Client: How does an antibody grip a mostly helical surface where acidic side chains sit among hydrophobic ones? Covering the greasy patches risks stripping water from the charges beside them. My target is a carrier domain-containing protein from Actinomycetes.

Its sequence is: MTSTQSTHSEVFTVVREVVSDILPEVTDIPGHKHLKDLGADSVDRVEIILALMDHFGVQAPMSDFSAVPDVDRLVAFLAERSTR

The starting antibody Fv is: VH: QVQLTESGPGLVAPSQSLSITCTVSGFPFYISELHWVRQPPGKGLEWLVVILSGGTTHYNSALKSRLSISKDNSKSQVFLKMNSLQTDDTAMYYCARTSRMGYWGQGTTLTVSS VL: DIELTQSPATLSVTPGDSVSLSCRASQSVDNLLHWYQQKSHESPRLLIKYASYRLSGIPSRFSGSGSGTDFTLSINSVETEDFGMYFCQQLYSSPKTFGGGTKLEIK

Structure prediction before any mutation:
Amino acid sequence: MTSTQSTHSEVFTVVREVVSDILPEVTDIPGHKHLKDLGADSVDRVEIILALMDHFGVQAPMSDFSAVPDVDRLVAFLAERSTR
Amino acid sequence: QVQLTESGPGLVAPSQSLSITCTVSGFPFYISELHWVRQPPGKGLEWLVVILSGGTTHYNSALKSRLSISKDNSKSQVFLKMNSLQTDDTAMYYCARTSRMGYWGQGTTLTVSS
Amino acid sequence: DIELTQSPATLSVTPGDSVSLSCRASQSVDNLLHWYQQKSHESPRLLIKYASYRLSGIPSRFSGSGSGTDFTLSINSVETEDFGMYFCQQLYSSPKTFGGGTKLEIK
Repeated sequence: MTSTQSTHSEVFTVVREVVSDILPEVTDIPGHKHLKDLGADSVDRVEIILALMDHFGVQAPMSDFSAVPDVDRLVAFLAERSTR
Repeated sequence: QVQLTESGPGLVAPSQSLSITCTVSGFPFYISELHWVRQPPGKGLEWLVVILSGGTTHYNSALKSRLSISKDNSKSQVFLKMNSLQTDDTAMYYCARTSRMGYWGQGTTLTVSS
Repeated sequence: DIELTQSPATLSVTPGDSVSLSCRASQSVDNLLHWYQQKSHESPRLLIKYASYRLSGIPSRFSGSGSGTDFTLSINSVETEDFGMYFCQQLYSSPKTFGGGTKLEIK
């Protein structure tokens, strides 16, 4: 039956767009890399995470993202909690 | 390359409605939150409303009964409507992207006068 | 809604003076606060994001500090191009409200 969770593919597409917007020099976003390994400093990470939470209607403290080790796990975290 | 362009009627009579459009290019519209902010002549910025990328809206509570916001992702446009205009609604109206905020439109002037 | 109170409302200074502009939030916004400059007849321009991160192209005489509820924008040795309005904005929660502004004007 219908789920409110977004698919991994749909979430990854949005993550790619947000990362490319904030880090325009990044052309490839491998799922196994952490955002810092793509060149995101701490301010860039805050901006990326805030944009993604707003998009997916996720309400979580920023600290919940500190243990997320790479883009694939970020996508899973968002997909599980998405209200869209 | 990033552009936000407001367009509106310029001059309206009291009691009429405002309808203004923000057209966006140079960044991914569907993942962006967009705000409307106004500035009466010689005064500060008054935040009006935001539409989040997922469609959720939040309004300035003092103006909520007169405002509505919507968007069209296929056209990269955000729309502001304000009803029951009075002369003190005269202001410059801006659309802006606040989460990475260096992106403001040039604004569109609304004058409410009989 | 989170209210931001800016003080003073007006600062009258001579070029070369150093100034501090205050923004106080009605509740903690962590470091999620931006500072804008607006010159006459222009749209606002982002100077400082997240309390202390100065954007590329912004002169080093601008700096931001603070966290929680109390924030300061400092301008070391004001230049004539710096006169105008300064606004803070919180990004902690929607609606992402603005302060009322501080006018920096020539004495």

Consultant: The structures and binding effects here may be plausible, but all are computed rather than measured. Numbering runs sequentially along each chain, with no antibody scheme applied. Each trial is compared with the working design, the best up to that point.

Client: What does heavy-chain G54D do in CDR-H2?

Consultant: It ranks worse. The glycine's backbone hydrogen-bonds to target Arg84. An aspartate might seem a natural partner for that arginine, but the variant cannot be placed reliably, so the cause is unclear.

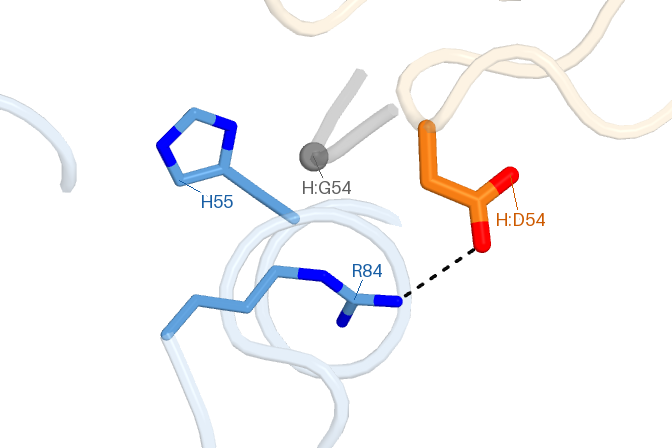
Heavy-chain G54D near target His55 and Arg84, with the old side chain gray, the new one orange and target residues blue. These views use one predicted model apiece and draw its polar contacts as dashes; only those that persist from model to model count as bonds in the text.

Client: And heavy-chain S53N with T56D, in the same loop?

Consultant: Predicted affinity falls. Asparagine, like the serine, hydrogen-bonds to and rests against target His55, while aspartate turns the threonine's hydrogen bond with target Arg84 into a salt bridge. These favorable-looking contacts do not explain the decline.

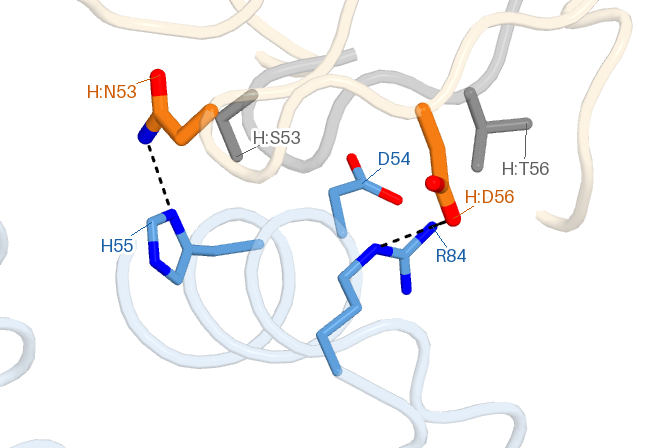
Heavy-chain S53N and T56D with target Asp54, His55 and Arg84.

Client: What about light-chain K49Y, in the framework?

Consultant: Computed binding goes down sharply. The lysine lies against target Val43 and forms a salt bridge with target Glu47. The variant's placement is uncertain, but losing that charge pair is a likely cost.

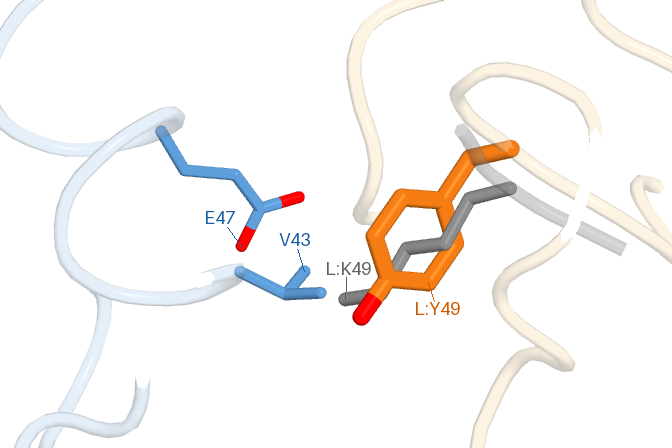
Light-chain K49Y, laid onto the earlier design's pose, with target Val43 and Glu47.

Client: How does light-chain L32F fare in CDR-L1?

Consultant: It ranks better and joins the working design. Leucine sits against target Leu50, whereas phenylalanine only grazes target Val46 and Leu50, and light-chain Lys96 loses its salt bridge to target Asp54. The contacts leave the gain unexplained.

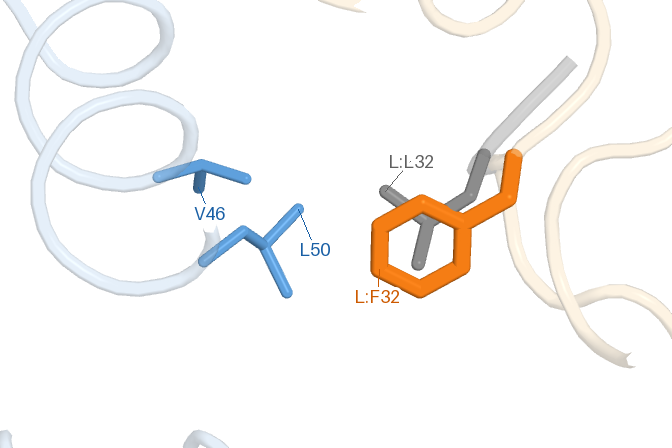
Light-chain L32F beside target Val46 and Leu50.

Client: What happens with heavy-chain P28S in CDR-H1?

Consultant: This trial ranks far lower. Proline's packing against target Asp21 gives way to a serine hydrogen bond with target Glu17, and heavy-chain Tyr30 loses its packing on that glutamate. In this setting, the new bond apparently does not repay the losses.

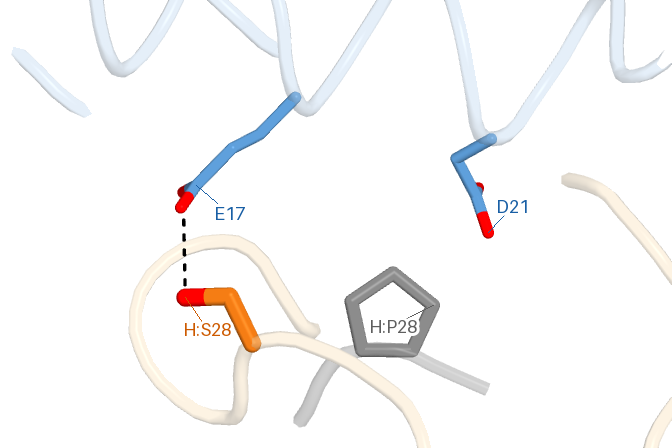
Heavy-chain P28S with target Glu17 and Asp21.

Client: And heavy-chain S53P in CDR-H2?

Consultant: Predicted affinity falls steeply. Proline presses against target Asp54 and His55 but lacks serine's hydrogen bond to the histidine. The missing hydroxyl or the constrained backbone could be responsible.

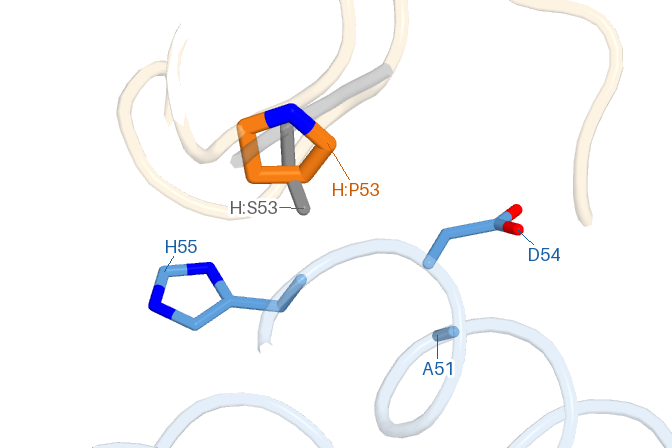
Heavy-chain S53P with target Ala51, Asp54 and His55.

Client: What does heavy-chain E33S do in CDR-H1?

Consultant: Computed binding goes up, and the swap is kept. Glutamate puts a negative charge near target Asp54, whereas serine hydrogen-bonds to it, probably turning repulsion into attraction. Neighbors gain hydrogen bonds too: heavy-chain Tyr30 and Ser53 with target His55, and heavy-chain Gly54 with target Asp54, backbone to backbone.

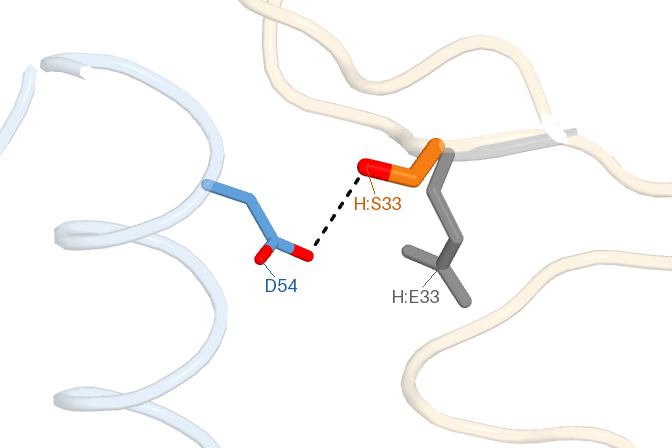
Heavy-chain E33S beside target Asp54.

Client: Suppose heavy-chain S53N comes with R100M in CDR-H3?

Consultant: The pair ranks far worse. In the working design, the serine hydrogen-bonds to both the side chain and backbone of target His55, while the arginine touches target Ile22 and bonds to its backbone. No dependable pose emerges for the variant, and neither swap can be blamed alone.

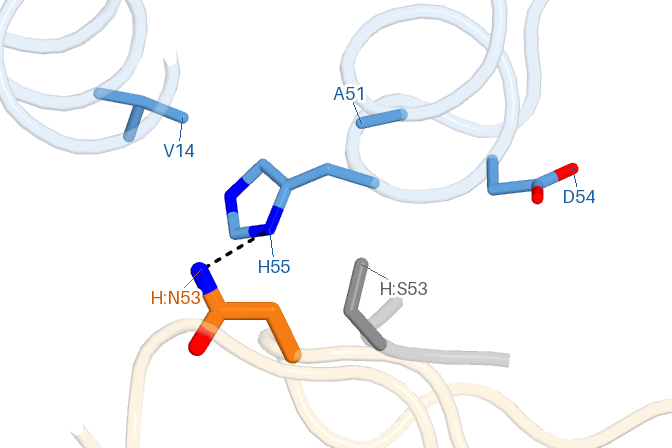
Heavy-chain S53N with target Val14, Ala51, Asp54 and His55.

Client: How about heavy-chain R97I in CDR-H3 with light-chain K49Y?

Consultant: Computed binding goes far down. The arginine forms a salt bridge with target Asp21, and the lysine with target Glu47. The new geometry is uncertain, but neutral replacements can preserve neither bridge.

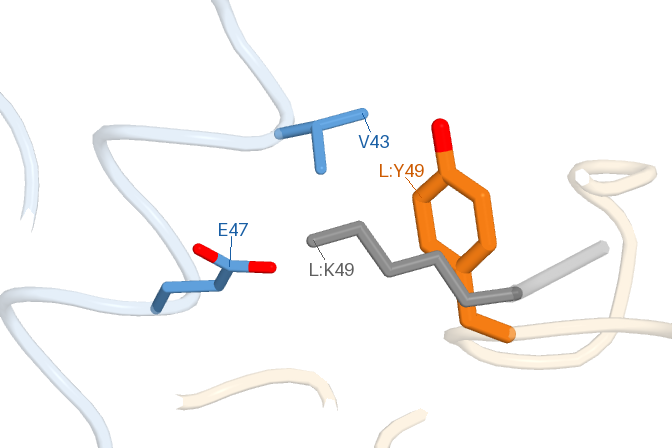
Light-chain K49Y with target Val43 and Glu47.

Client: What of heavy-chain I31F in CDR-H1?

Consultant: It ranks much lower. Isoleucine nestles against target Glu17 and Val18. A rigid ring may be too bulky there, though without a trustworthy pose that remains a guess.

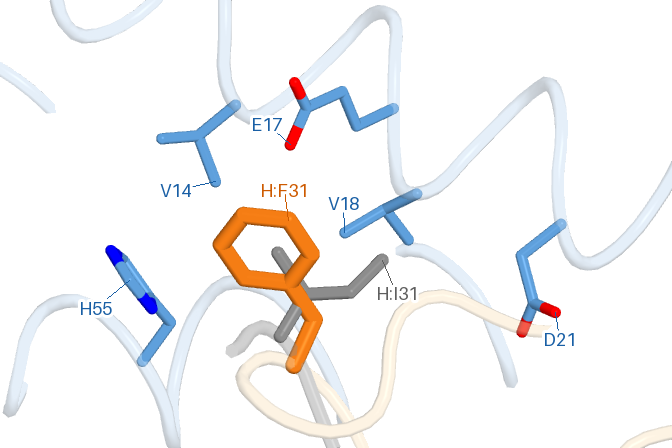
Heavy-chain I31F with target Val14, Glu17, Val18, Asp21 and His55.

Client: And light-chain Y50R in CDR-L2?

Consultant: There is a large fall in predicted affinity. Tyrosine covers target Val43, Val46 and Glu47 and hydrogen-bonds to the glutamate. The arginine variant has no reliable placement; presumably positive charge cannot replace a ring that suits both the greasy and polar parts of this patch.

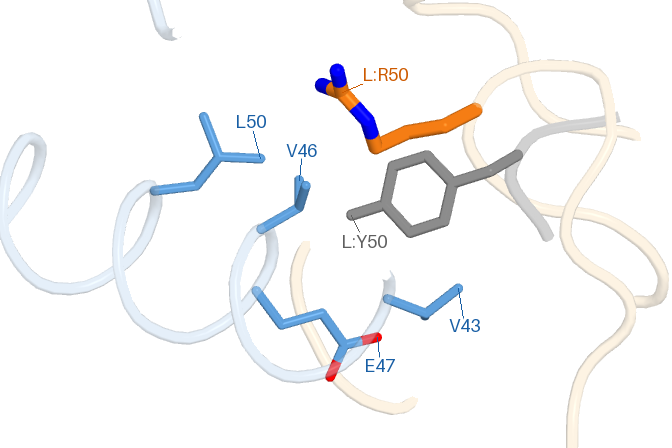
Light-chain Y50R with target Val43, Val46, Glu47 and Leu50.

Client: What follows from heavy-chain P28E with S99N in CDR-H3?

Consultant: The design ranks far worse. Proline's contact with target Asp21 goes, and glutamate finds no lasting partner. The serine brushes target Glu47, while the asparagine brushes target Asp21. The pose shifts, and heavy-chain Tyr30 and Gly54 lose backbone hydrogen bonds. Repulsion from the acidic surface may contribute, but the swaps are not separated.

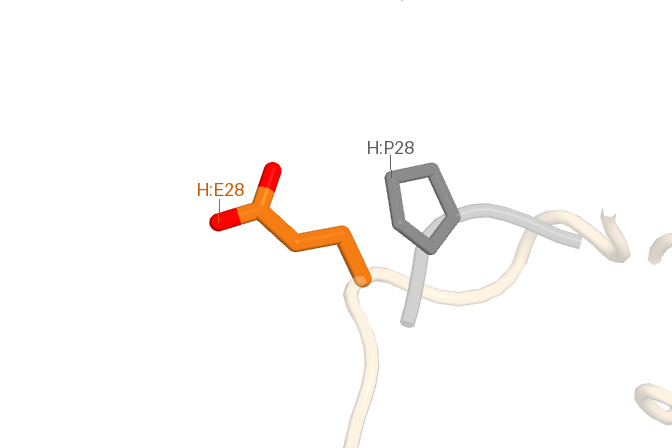
Heavy-chain P28E, with the old binder laid onto the new pose and no target residue close enough to draw.

Client: How do heavy-chain F27L in CDR-H1 and light-chain Y53S in CDR-L2 fare?

Consultant: Together they send computed binding sharply down. The phenylalanine only skims target Asp21, but the tyrosine hydrogen-bonds to target Asp41 and leans on target Val43. Serine may be too short for that job, or leucine may unsettle its own loop; the modelled complex is too uncertain to tell.

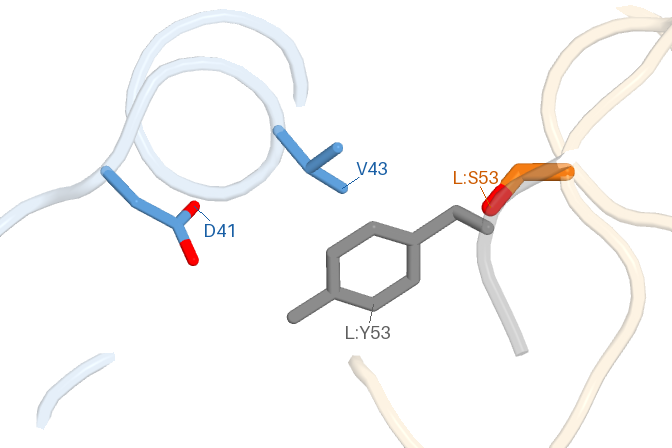
Light-chain Y53S with target Asp41 and Val43.

Client: What about heavy-chain R97L alone?

Consultant: It ranks far lower. The variant cannot be positioned with confidence, and leucine cannot make arginine's salt bridge to target Asp21. This single swap suggests that the charge pair matters.

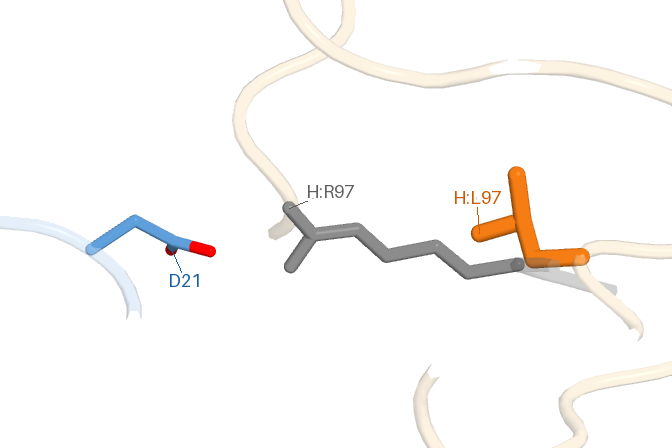
Heavy-chain R97L beside target Asp21.

Client: And heavy-chain P28S, with heavy-chain T98L in CDR-H3 and light-chain R54S in CDR-L2?

Consultant: Predicted affinity rises, and all three carry forward. Heavy-chain Ser28 trades proline's contact with target Asp21 for packing and a hydrogen bond at target Glu17. Heavy-chain Ile31 now reaches that aspartate, and heavy-chain Tyr30 moves its packing from target Glu17 to His55, adding a hydrogen bond.

The threonine only grazes target Asp54, its leucine replacement has no steady target contact, and light-chain position 54 has none before or after. Since P28S alone ranks far lower in an earlier design, context seems to matter, whether from the companion swaps or heavy-chain E33S.

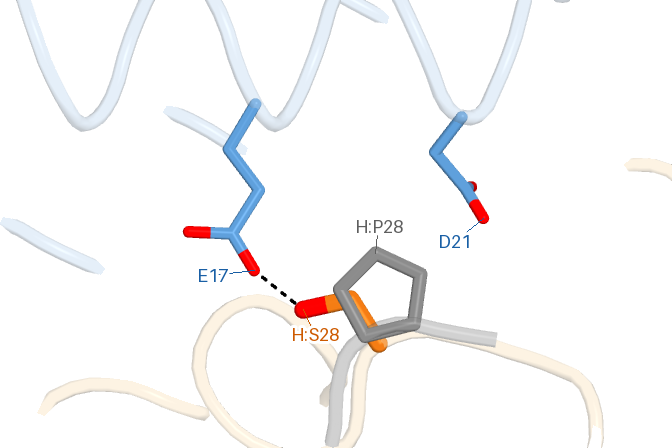
Heavy-chain P28S with target Glu17 and Asp21.

Client: What do heavy-chain L34M in CDR-H1 and S99D in CDR-H3 do?

Consultant: They rank higher, and both enter the working design. Neither leucine nor methionine steadily touches the target. Aspartate packs against target Glu47, which serine only brushes, but brings like charges together. Heavy-chain Ser28 gains a backbone hydrogen bond to target Asp21. The added contacts may outweigh the repulsion, though neither swap earns separate credit.

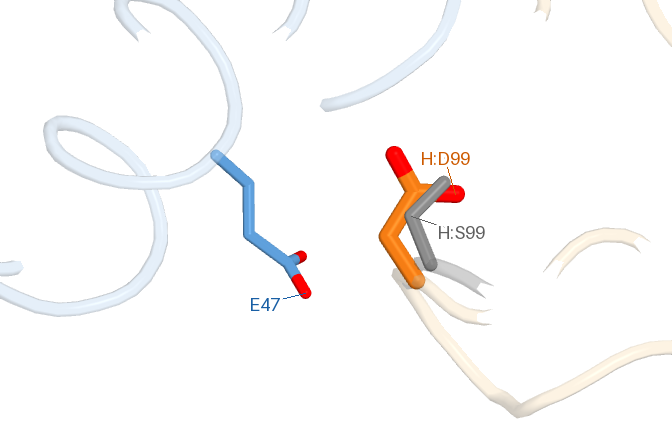
Heavy-chain S99D beside target Glu47.

Client: How does light-chain K49Y fare on this working design?

Consultant: Computed binding goes down. Lysine's salt bridge to target Glu47 gives way to a faint tyrosine contact with target Val43. Heavy-chain Arg100 gains a salt bridge to target Asp44, but it and heavy-chain Ser28 lose hydrogen bonds to target Asp21. As before, the lysine's charge seems hard to replace.

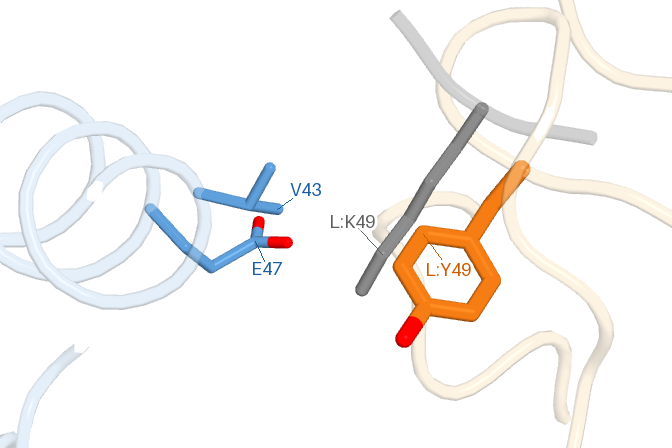
Light-chain K49Y with target Val43 and Glu47.

Client: Which design is best overall?

Consultant: The one carrying heavy-chain P28S, E33S, L34M, T98L and S99D with light-chain L32F and R54S. It ranks far better than the start, and its interface is confidently predicted.

Its sequence is: VH: QVQLTESGPGLVAPSQSLSITCTVSGFSFYISSMHWVRQPPGKGLEWLVVILSGGTTHYNSALKSRLSISKDNSKSQVFLKMNSLQTDDTAMYYCARLDRMGYWGQGTTLTVSS VL: DIELTQSPATLSVTPGDSVSLSCRASQSVDNFLHWYQQKSHESPRLLIKYASYSLSGIPSRFSGSGSGTDFTLSINSVETEDFGMYFCQQLYSSPKTFGGGTKLEIK

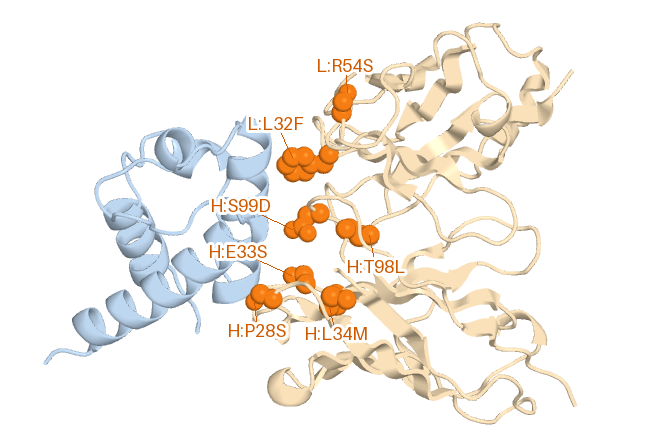
The whole final complex, with the target pale blue, the binder pale orange and side chains that differ from the start as orange spheres.

Client: So what does this target want from a binder?

Consultant: The predictions favor well-placed partners for its acids: positive heavy-chain Arg97 for target Asp21, positive light-chain Lys49 for target Glu47, and small, neutral heavy-chain Ser33 for target Asp54. They favor aliphatic heavy-chain Ile31 against target Val18, and light-chain Tyr50 and Tyr53 around target Val43, where tyrosine can both pack and hydrogen-bond to nearby acids. Heavy-chain Tyr30 and Ser53 supply hydrogen bonds to target His55, with heavy-chain Gly54 meeting the backbone beside it.

They argue against removing those salt bridges, facing target Asp54 with an acid, enlarging heavy-chain positions 31, 53 or 54, or trading light-chain Tyr50 for a positive charge. Charge alone is an incomplete guide, since the best design accommodates heavy-chain Asp99 beside target Glu47. Each side chain needs to suit the shape and chemistry of its own patch.